The target is a NUDIX domain-containing protein from Pseudomonadota.

Target sequence: MRERQSARLLVLDPEGRVLLFRFVHQDGALAGKDYWATPGGGLEAGEGFAQAAIRELREETGLCVSAVDAPVAERQFELLLPSGERVLAVERYFVVRAASQTLSSHDWTTQEAEVIADHRWWSIDALRETRDVVWPQGLVEMLREARALYRDRRRAAHRTPRKRSSPGTIQLP

Starting binder sequence: MELMQIDKDTFLITTDDGREIAIFYEELPDALEYYRKQAENPKLSESQREEYRKLAEYVEIALEVVRERRQ

A model of the two together, with the target as the first chain:
């Protein structure tokens, strides 16, 4: 089964809200539902996941980083194509901290501005209460585990001996 | 049947029976042609042809969304 590989970003503001984009919904679509997804997209030829994460981050948010940490989560699932072919989707999720909710559009092309129809910073509580459809499934659980891991990493930055500080990496089905 | 976009390159159609069909942005025109052809395929049951007609309608919606964004 061939793979379709994507890098996705959990872009967090200082309060731990996550950035989601709306790509599909226009006025009146599907009885007032809105559809939201994490930033990110497919790997280009010759890219690794980290390279794709850095590129997608810059293209979609204007944030420029030279490196990202190891992904905090991975999701694998089958996609059914119109032909009946099945491909394995492989998504890896990278946390990036933004200093504020301000997105830079300096590097946006006209096409980027058109693709990103809207954006919103979501709290975990808002994600749990929304009737909107959110991608990925299980985002709330992913964020909670990522936040716990991140707190443990910050405590370890006080140069104490490393401890097993959390149950481990987020596992996705 | 529902249509969503999960990233800039990927549309997802969820059928009434819960199947999820992924259509990539560059392949939307090809998917439409395929679904329209299958909707008229006499080797298929009428129920199958009707499903392909619905799928074609949703691909047309996705193409309209893309066209609106290009303006």
């Amino acid at each position: 089964m061939r793979e379709r590989q994507s890098a996705r970003l959990l872009v967090l503001d200082p309060e731990g809200r996550v950035l989601l984009f709306r790509f599909v919904h226009q006025d009146g679509a599907l009885a007032g539902k809105d559809y939201w997804a994490t930033p990110g997209g497919g790997l280009e030829a010759g890219e690794g996941f980290a390279q794709a994460a850095i590129r997608e981050l810059r293209e979609e948010t204007g944030l420029c980083v030279s490196a990202v940490d190891a992904p905090v989560a991975e999701r694998q699932f089958e996609l059914l194509l119109p032909s009946g072919e099945r491909v394995l989707a492989v998504e890896r999720y990278f946390v990036v901290r933004a200093a504020s909710q301000t997105l830079s559009s300096h590097d946006w092309t006209t096409q980027e501005a058109e693709v990103i129809a809207d954006h919103r910073w979501w709290s975990i509580d808002a994600l749990r209460e929304t009737r909107d459809v959110v991608w990925p499934q299980g985002l709330v659980e992913m964020l909670r585990e990522a936040r716990a891991l991140y707190r443990d990493r910050r405590r370890a930055a006080h140069r104490t001996p490393r401890k097993r500080s959390s149950p481990g990496t987020i596992q996705l089905p | 049947m529902e249509l969503m976009q999960i990233d800039k390159d990927t549309f997802l159609i969820t059928t009434d029976d819960g199947r999820e069909i992924a259509i990539f942005y560059e392949e939307l025109p090809d998917a439409l042609e395929y679904y329209r052809k299958q909707a008229e395929n006499p080797k298929l049951s009428e129920s199958q042809r009707e499903e392909y007609r619905k799928l074609a309608e949703y691909v047309e919606i996705a193409l309209e969304v893309v066209r609106e964004r290009r303006q």

All structures and binding outcomes here are computational predictions, not measurements.

## Candidate 1: I21P+A31R

Predicted binding was much weaker than for the starting design, and the complex could not be modelled reliably. Binder I21, in strand 3, had rested against target L80 and P82, while A31 in helix 1 only grazed P82. Proline may have distorted the strand, although the bulky arginine could also have contributed.

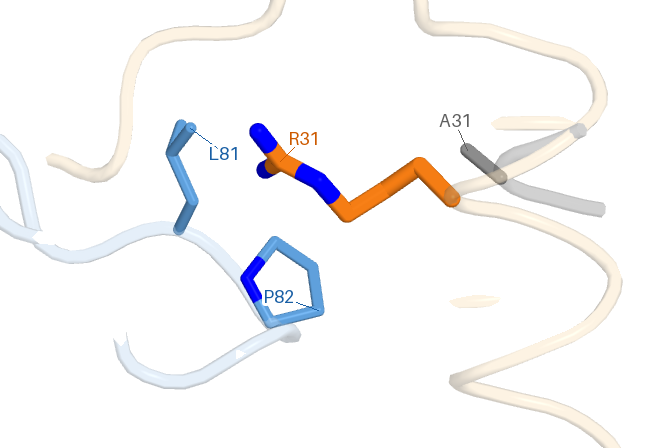
A31R near target L81 and P82, with the old side chain gray, the new one orange and target residues blue. Dashes in these pictures mark polar contacts in a single prediction; only those that persist from model to model count as bonds in the text.

## Candidate 2: I6L+A22V

This pair gave a large predicted loss, with no dependable binding geometry. In strand 1, binder I6 had contacted target W135 and hydrogen-bonded through its backbone to R8. Binder A22 had touched target L79 and paired its backbone with L80, an arrangement that branched valine might disturb.

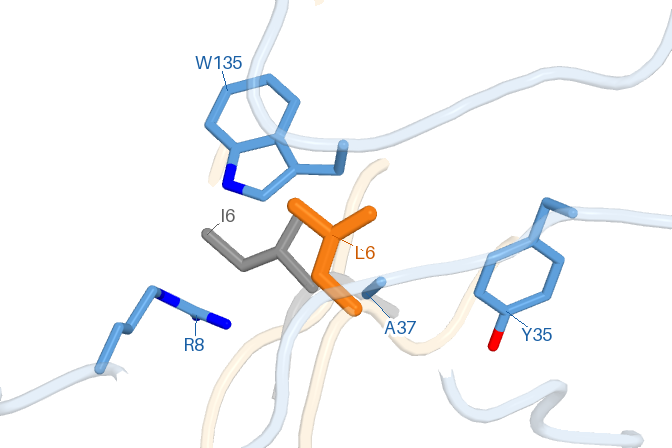
I6L beside target R8, Y35, A37 and W135.

## Candidate 3: K8N+R69F

The candidate was predicted to bind more weakly. Binder loop residue 8 exchanged salt bridges to target E56 and E59 for a hydrogen bond to E60, and residue 69 in helix 2 moved from target E114 to Q111 and V115. The binder shifted, separating its D7 from target R4. Losing a positive charge beside the acidic helix plausibly mattered.

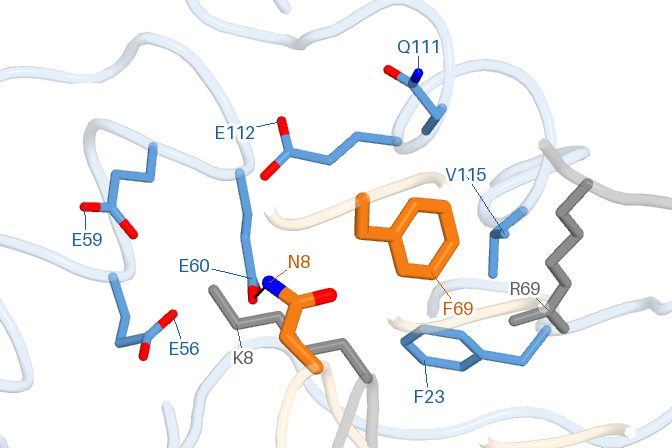
K8N+R69F with target F23, E56, E59, E60, Q111, E112 and V115.

## Candidate 4: L3P+R70S

Predicted binding fell sharply, leaving the binder's placement uncertain. Binder L3 had only brushed target L30 and Y35, and R70 had only brushed E114. Such marginal contacts explain little, but proline lacks an amide hydrogen and may have disrupted strand 1.

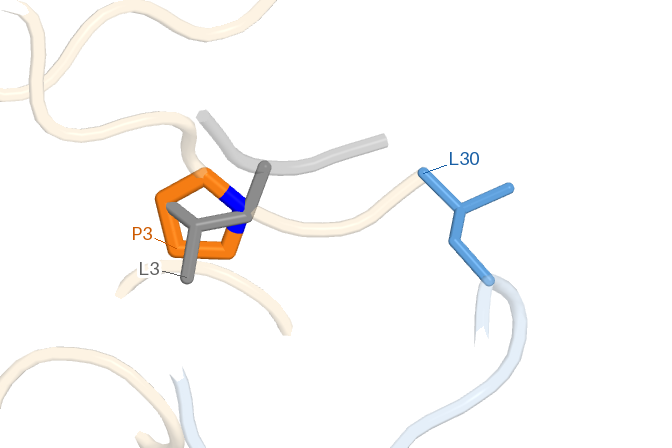
L3P next to target L30.

## Candidate 5: I6M+L12F

Predicted binding was stronger, making this the running best. Binder M6 kept the contact with target W135 but not the bond to R8. In strand 2, F12 settled against target L79, which leucine had scarcely reached, suggesting better hydrophobic coverage.

The binder also shifted: its K8 met target E60, and its D9 bonded to the G42 backbone, though near the like-charged E56. Binder D7 and T10 lost their links to target R4, and binder M4 left V133.

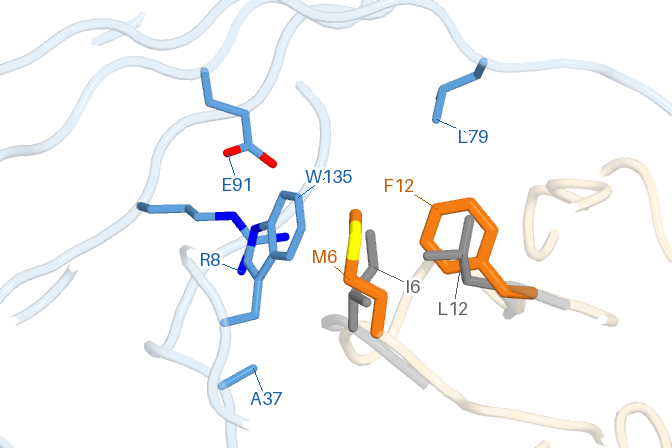
I6M+L12F among target R8, A37, L79, E91 and W135.

## Candidate 6: E2N+E20K+I23V+E26R

The result was a large predicted loss, without a credible complex. Binder E26 in helix 1 had formed a salt bridge with target R4, so arginine there probably introduced repulsion. Valine also shortened binder I23, which had leaned on target P82. Binder E2 and E20 had made little or no contact.

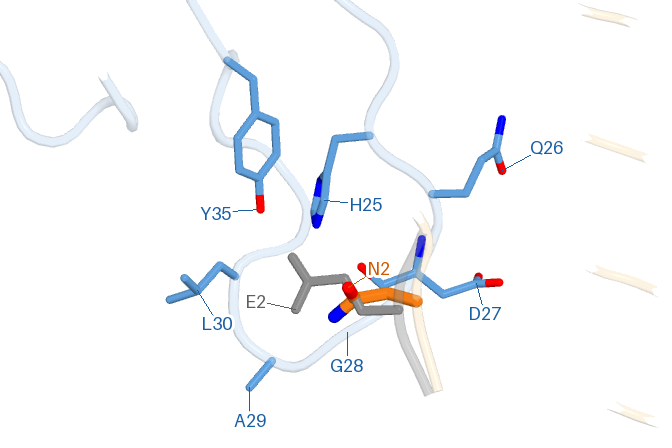
E2N, overlaid on the earlier design's pose, near target H25 through L30 and Y35.

## Candidate 7: M6F+P29E

This candidate was predicted to bind more tightly and became the running best. Binder F6 retained target W135, added F77 and hydrogen-bonded through its backbone to target Y35. Position 29 in helix 1 had no lasting contact before or after. The phenyl ring's fit among aromatic residues was the likelier cause, though it was not tested alone.

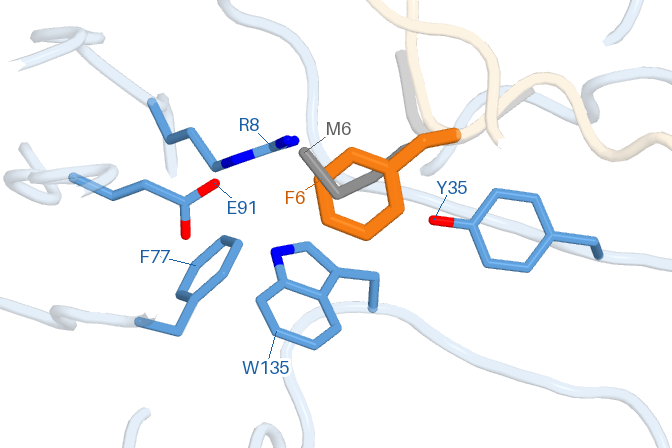
M6F among target R8, Y35, F77, E91 and W135.

## Candidate 8: Q5D+F24Y

Predicted binding was far weaker, and no trustworthy pose emerged. Binder Q5 had lain against target F23 and V24, pairing with the V24 backbone. Binder F24, in strand 3, had nestled among target R4, L79, L81 and V87. Aspartate is a poor strand former, and tyrosine's hydroxyl may not have suited that largely nonpolar site.

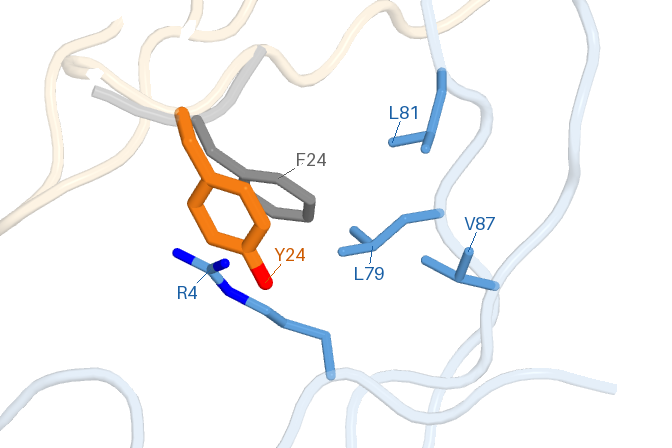
F24Y, overlaid on the earlier design's pose, with target R4, L79, L81 and V87.

## Candidate 9: F6L+D9N+A22V+F24E

These mutations produced a large predicted loss. Binder L6 kept target W135 but lost F77, its backbone bonding to R8 instead of Y35. Binder N9 released target G42, while V22 still paired with L80. Binder E24 formed a salt bridge with target R4 but abandoned L79, L81 and V87, and the shifted binder lost its E26 bridge to R4. New contacts elsewhere apparently could not offset the missing aromatic rings.

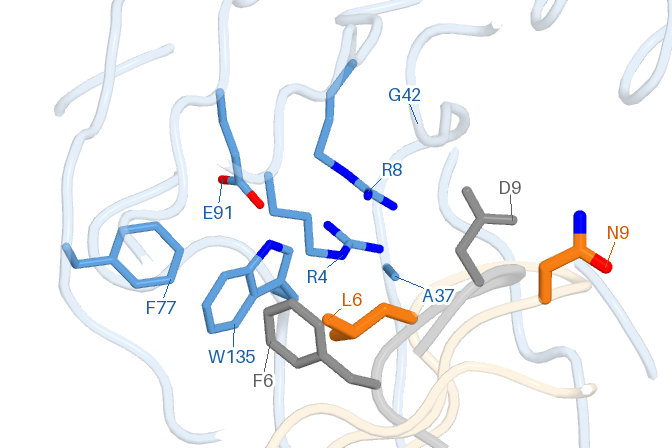
F6L+D9N with target R4, R8, A37, G42, F77, E91 and W135.

## Candidate 10: E20Q+Y25K+L55K+V65I

A predicted gain made this the running best. Binder Q20 skimmed target L80 as glutamate had, and I65 in helix 2 touched target V24 as valine had. Helical positions 25 and 55 remained without persistent contacts. The contacts therefore did not explain the improvement.

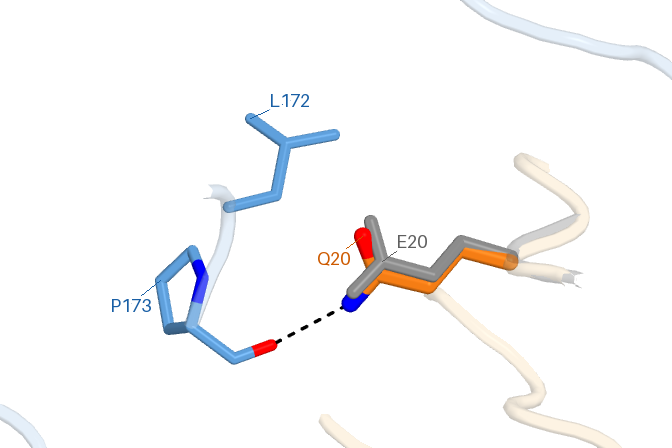
E20Q near target L172 and P173.

## Candidate 11: M1Y+D9E+R19K+I61M

Predicted binding weakened. Binder E9 added target R4 and G41 contacts while staying near the like-charged E56, K19 reached target L80, and K8 gained a salt bridge with E60. Binder Y1 lost methionine's faint contacts, and M61 remained peripheral. However, binder E2 left target G28 and A29, and Q5 lost its packing against V24, so a loosened strand 1 may have outweighed the additions.

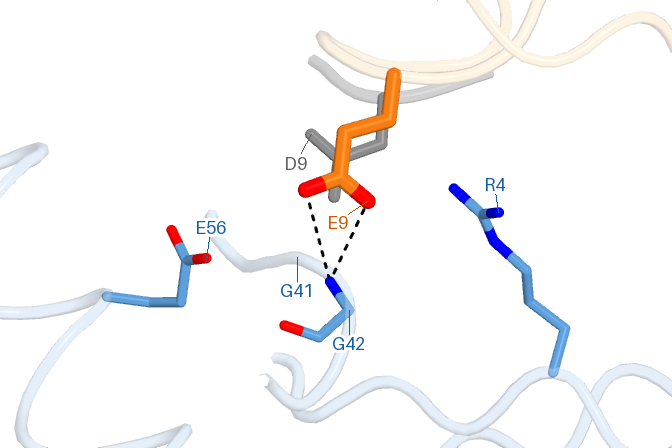
D9E beside target R4, G41, G42 and E56.

## Candidate 12: F6M+F12I+R19K+Y35H

The candidate was predicted to bind more weakly. Binder M6 held target F77 but lost W135 and the bond to target Y35, while I12 hardly reached L79. Binder K19 gained target L80, and H35 preserved the tyrosine's contact with P82. Reduced hydrophobic coverage at positions 6 and 12 seemed the likeliest explanation.

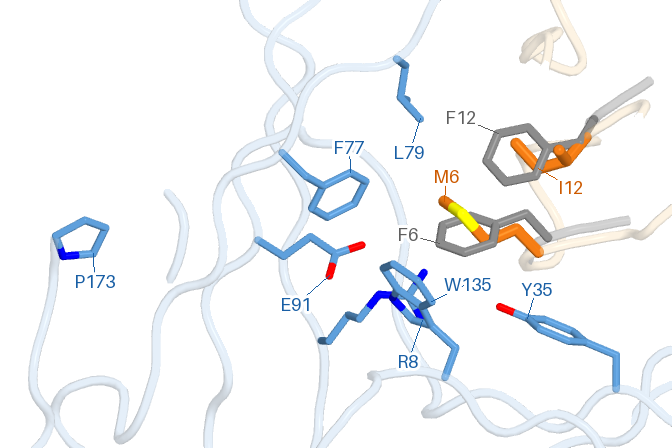
F6M+F12I with target R8, Y35, F77, L79, E91, W135 and P173.

## Candidate 13: M4R+K8E+F12M+Q20E

Predicted binding dropped steeply, and the model found no convincing pose. Binder K8 had bridged to target E56 and touched E60, where glutamate would probably be repelled. The mutations also replaced binder M4, which had contacted target H25 and Y35, and F12, which had covered L79. Binder Q20 had been marginal.

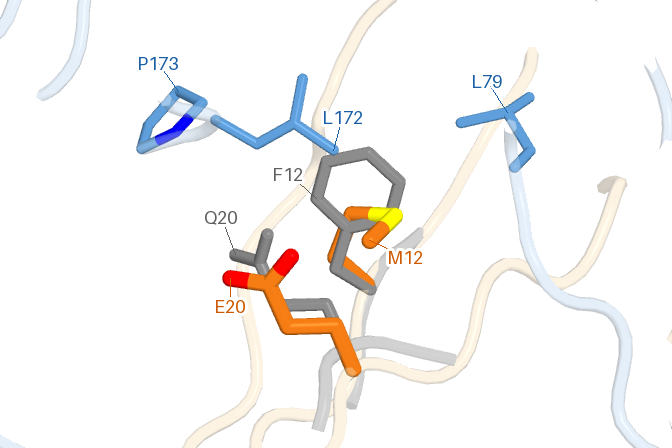
Q20E+F12M, overlaid on the earlier design's pose, near target L79, L172 and P173.

## Candidate 14: F6Y+I23V

This pair gave a predicted loss. Binder Y6 hydrogen-bonded to target R75 and E91 and kept W135, but lost F77 and the bond to target Y35. Binder V23 still touched target P82. Although binder M4 and A31 gained contacts, E2 and Q5 lost their hydrogen bonds to the target backbone, suggesting that the hydroxyl drew strand 1 out of position.

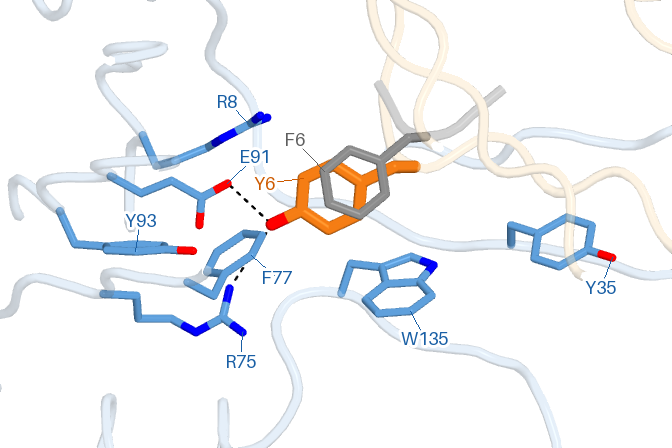
F6Y among target R8, Y35, R75, F77, E91, Y93 and W135.

## Candidate 15: A22V+I65M

Predicted binding was much weaker, with no reliable docking arrangement. Binder A22 had adjoined target L79 and paired with L80, while I65 had contacted V24. Every candidate containing A22V suffered a large predicted loss, which implicated valine, although other mutations always accompanied it.

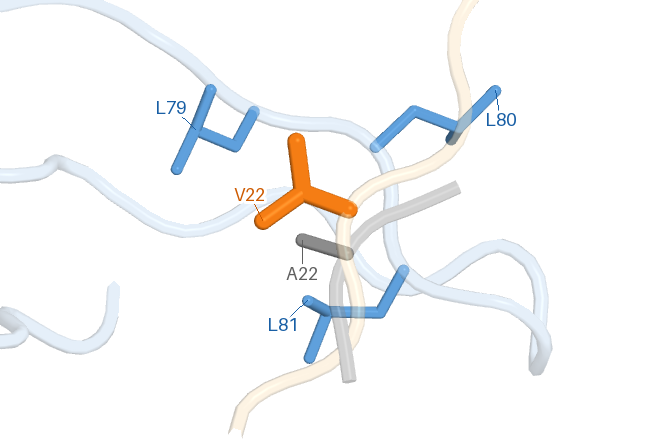
A22V beside target L79, L80 and L81.

## Candidate 16: E2L+F6W+F12L+E26Q

The mutations weakened predicted binding. Binder W6 preserved phenylalanine's contacts, but L2 lost target G28 and A29, L12 lost L79, and Q26 lost the R4 salt bridge. Binder D9 picked up target R4, while Q5 loosened from V24 and Y58 lost its bond to D27. These scattered losses seemed more likely causes than the tryptophan.

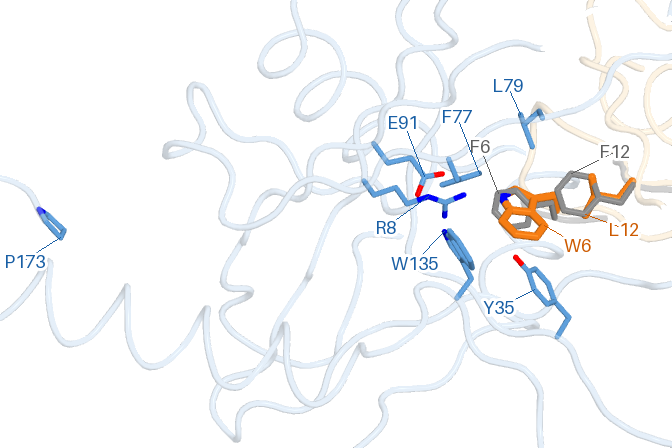
F6W+F12L with target R8, Y35, F77, L79, E91, W135 and P173.

## Overall best and design guidance

Candidate 10 was the overall best, carrying I6F, L12F, E20Q, Y25K, P29E, L55K and V65I. Its interface was modelled confidently, and its predicted binding was far stronger than the starting design's.

Final binder sequence: MELMQFDKDTFFITTDDGRQIAIFKEELEDALEYYRKQAENPKLSESQREEYRKKAEYVEIALEIVRERRQ

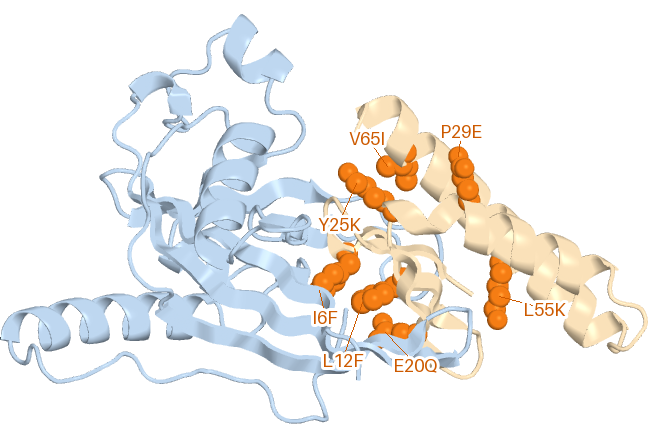
The final complex, with the target pale blue, the binder pale orange and side chains differing from the start as orange spheres.

Because mutations were always combined, individual preferences remained inferences. The predictions favored two backbone anchors: binder L3 and Q5 paired with target Q26 and V24, and binder A22 with target L80. Around these, they favored phenylalanine at binder position 6 against target F77 and W135, at 12 against L79, and at 24 against R4, L79 and L81. Binder I21, I23 and Y35 supplied hydrophobic cover for target P82. Complementary charges completed the interface, with binder D7 facing target R8, K8 facing E56, and E26 facing R4.

The predictions disfavored proline in the contacting strands, valine at binder position 22, smaller or more polar replacements for the three phenylalanines, and removal or reversal of the charges at binder positions 8 and 26.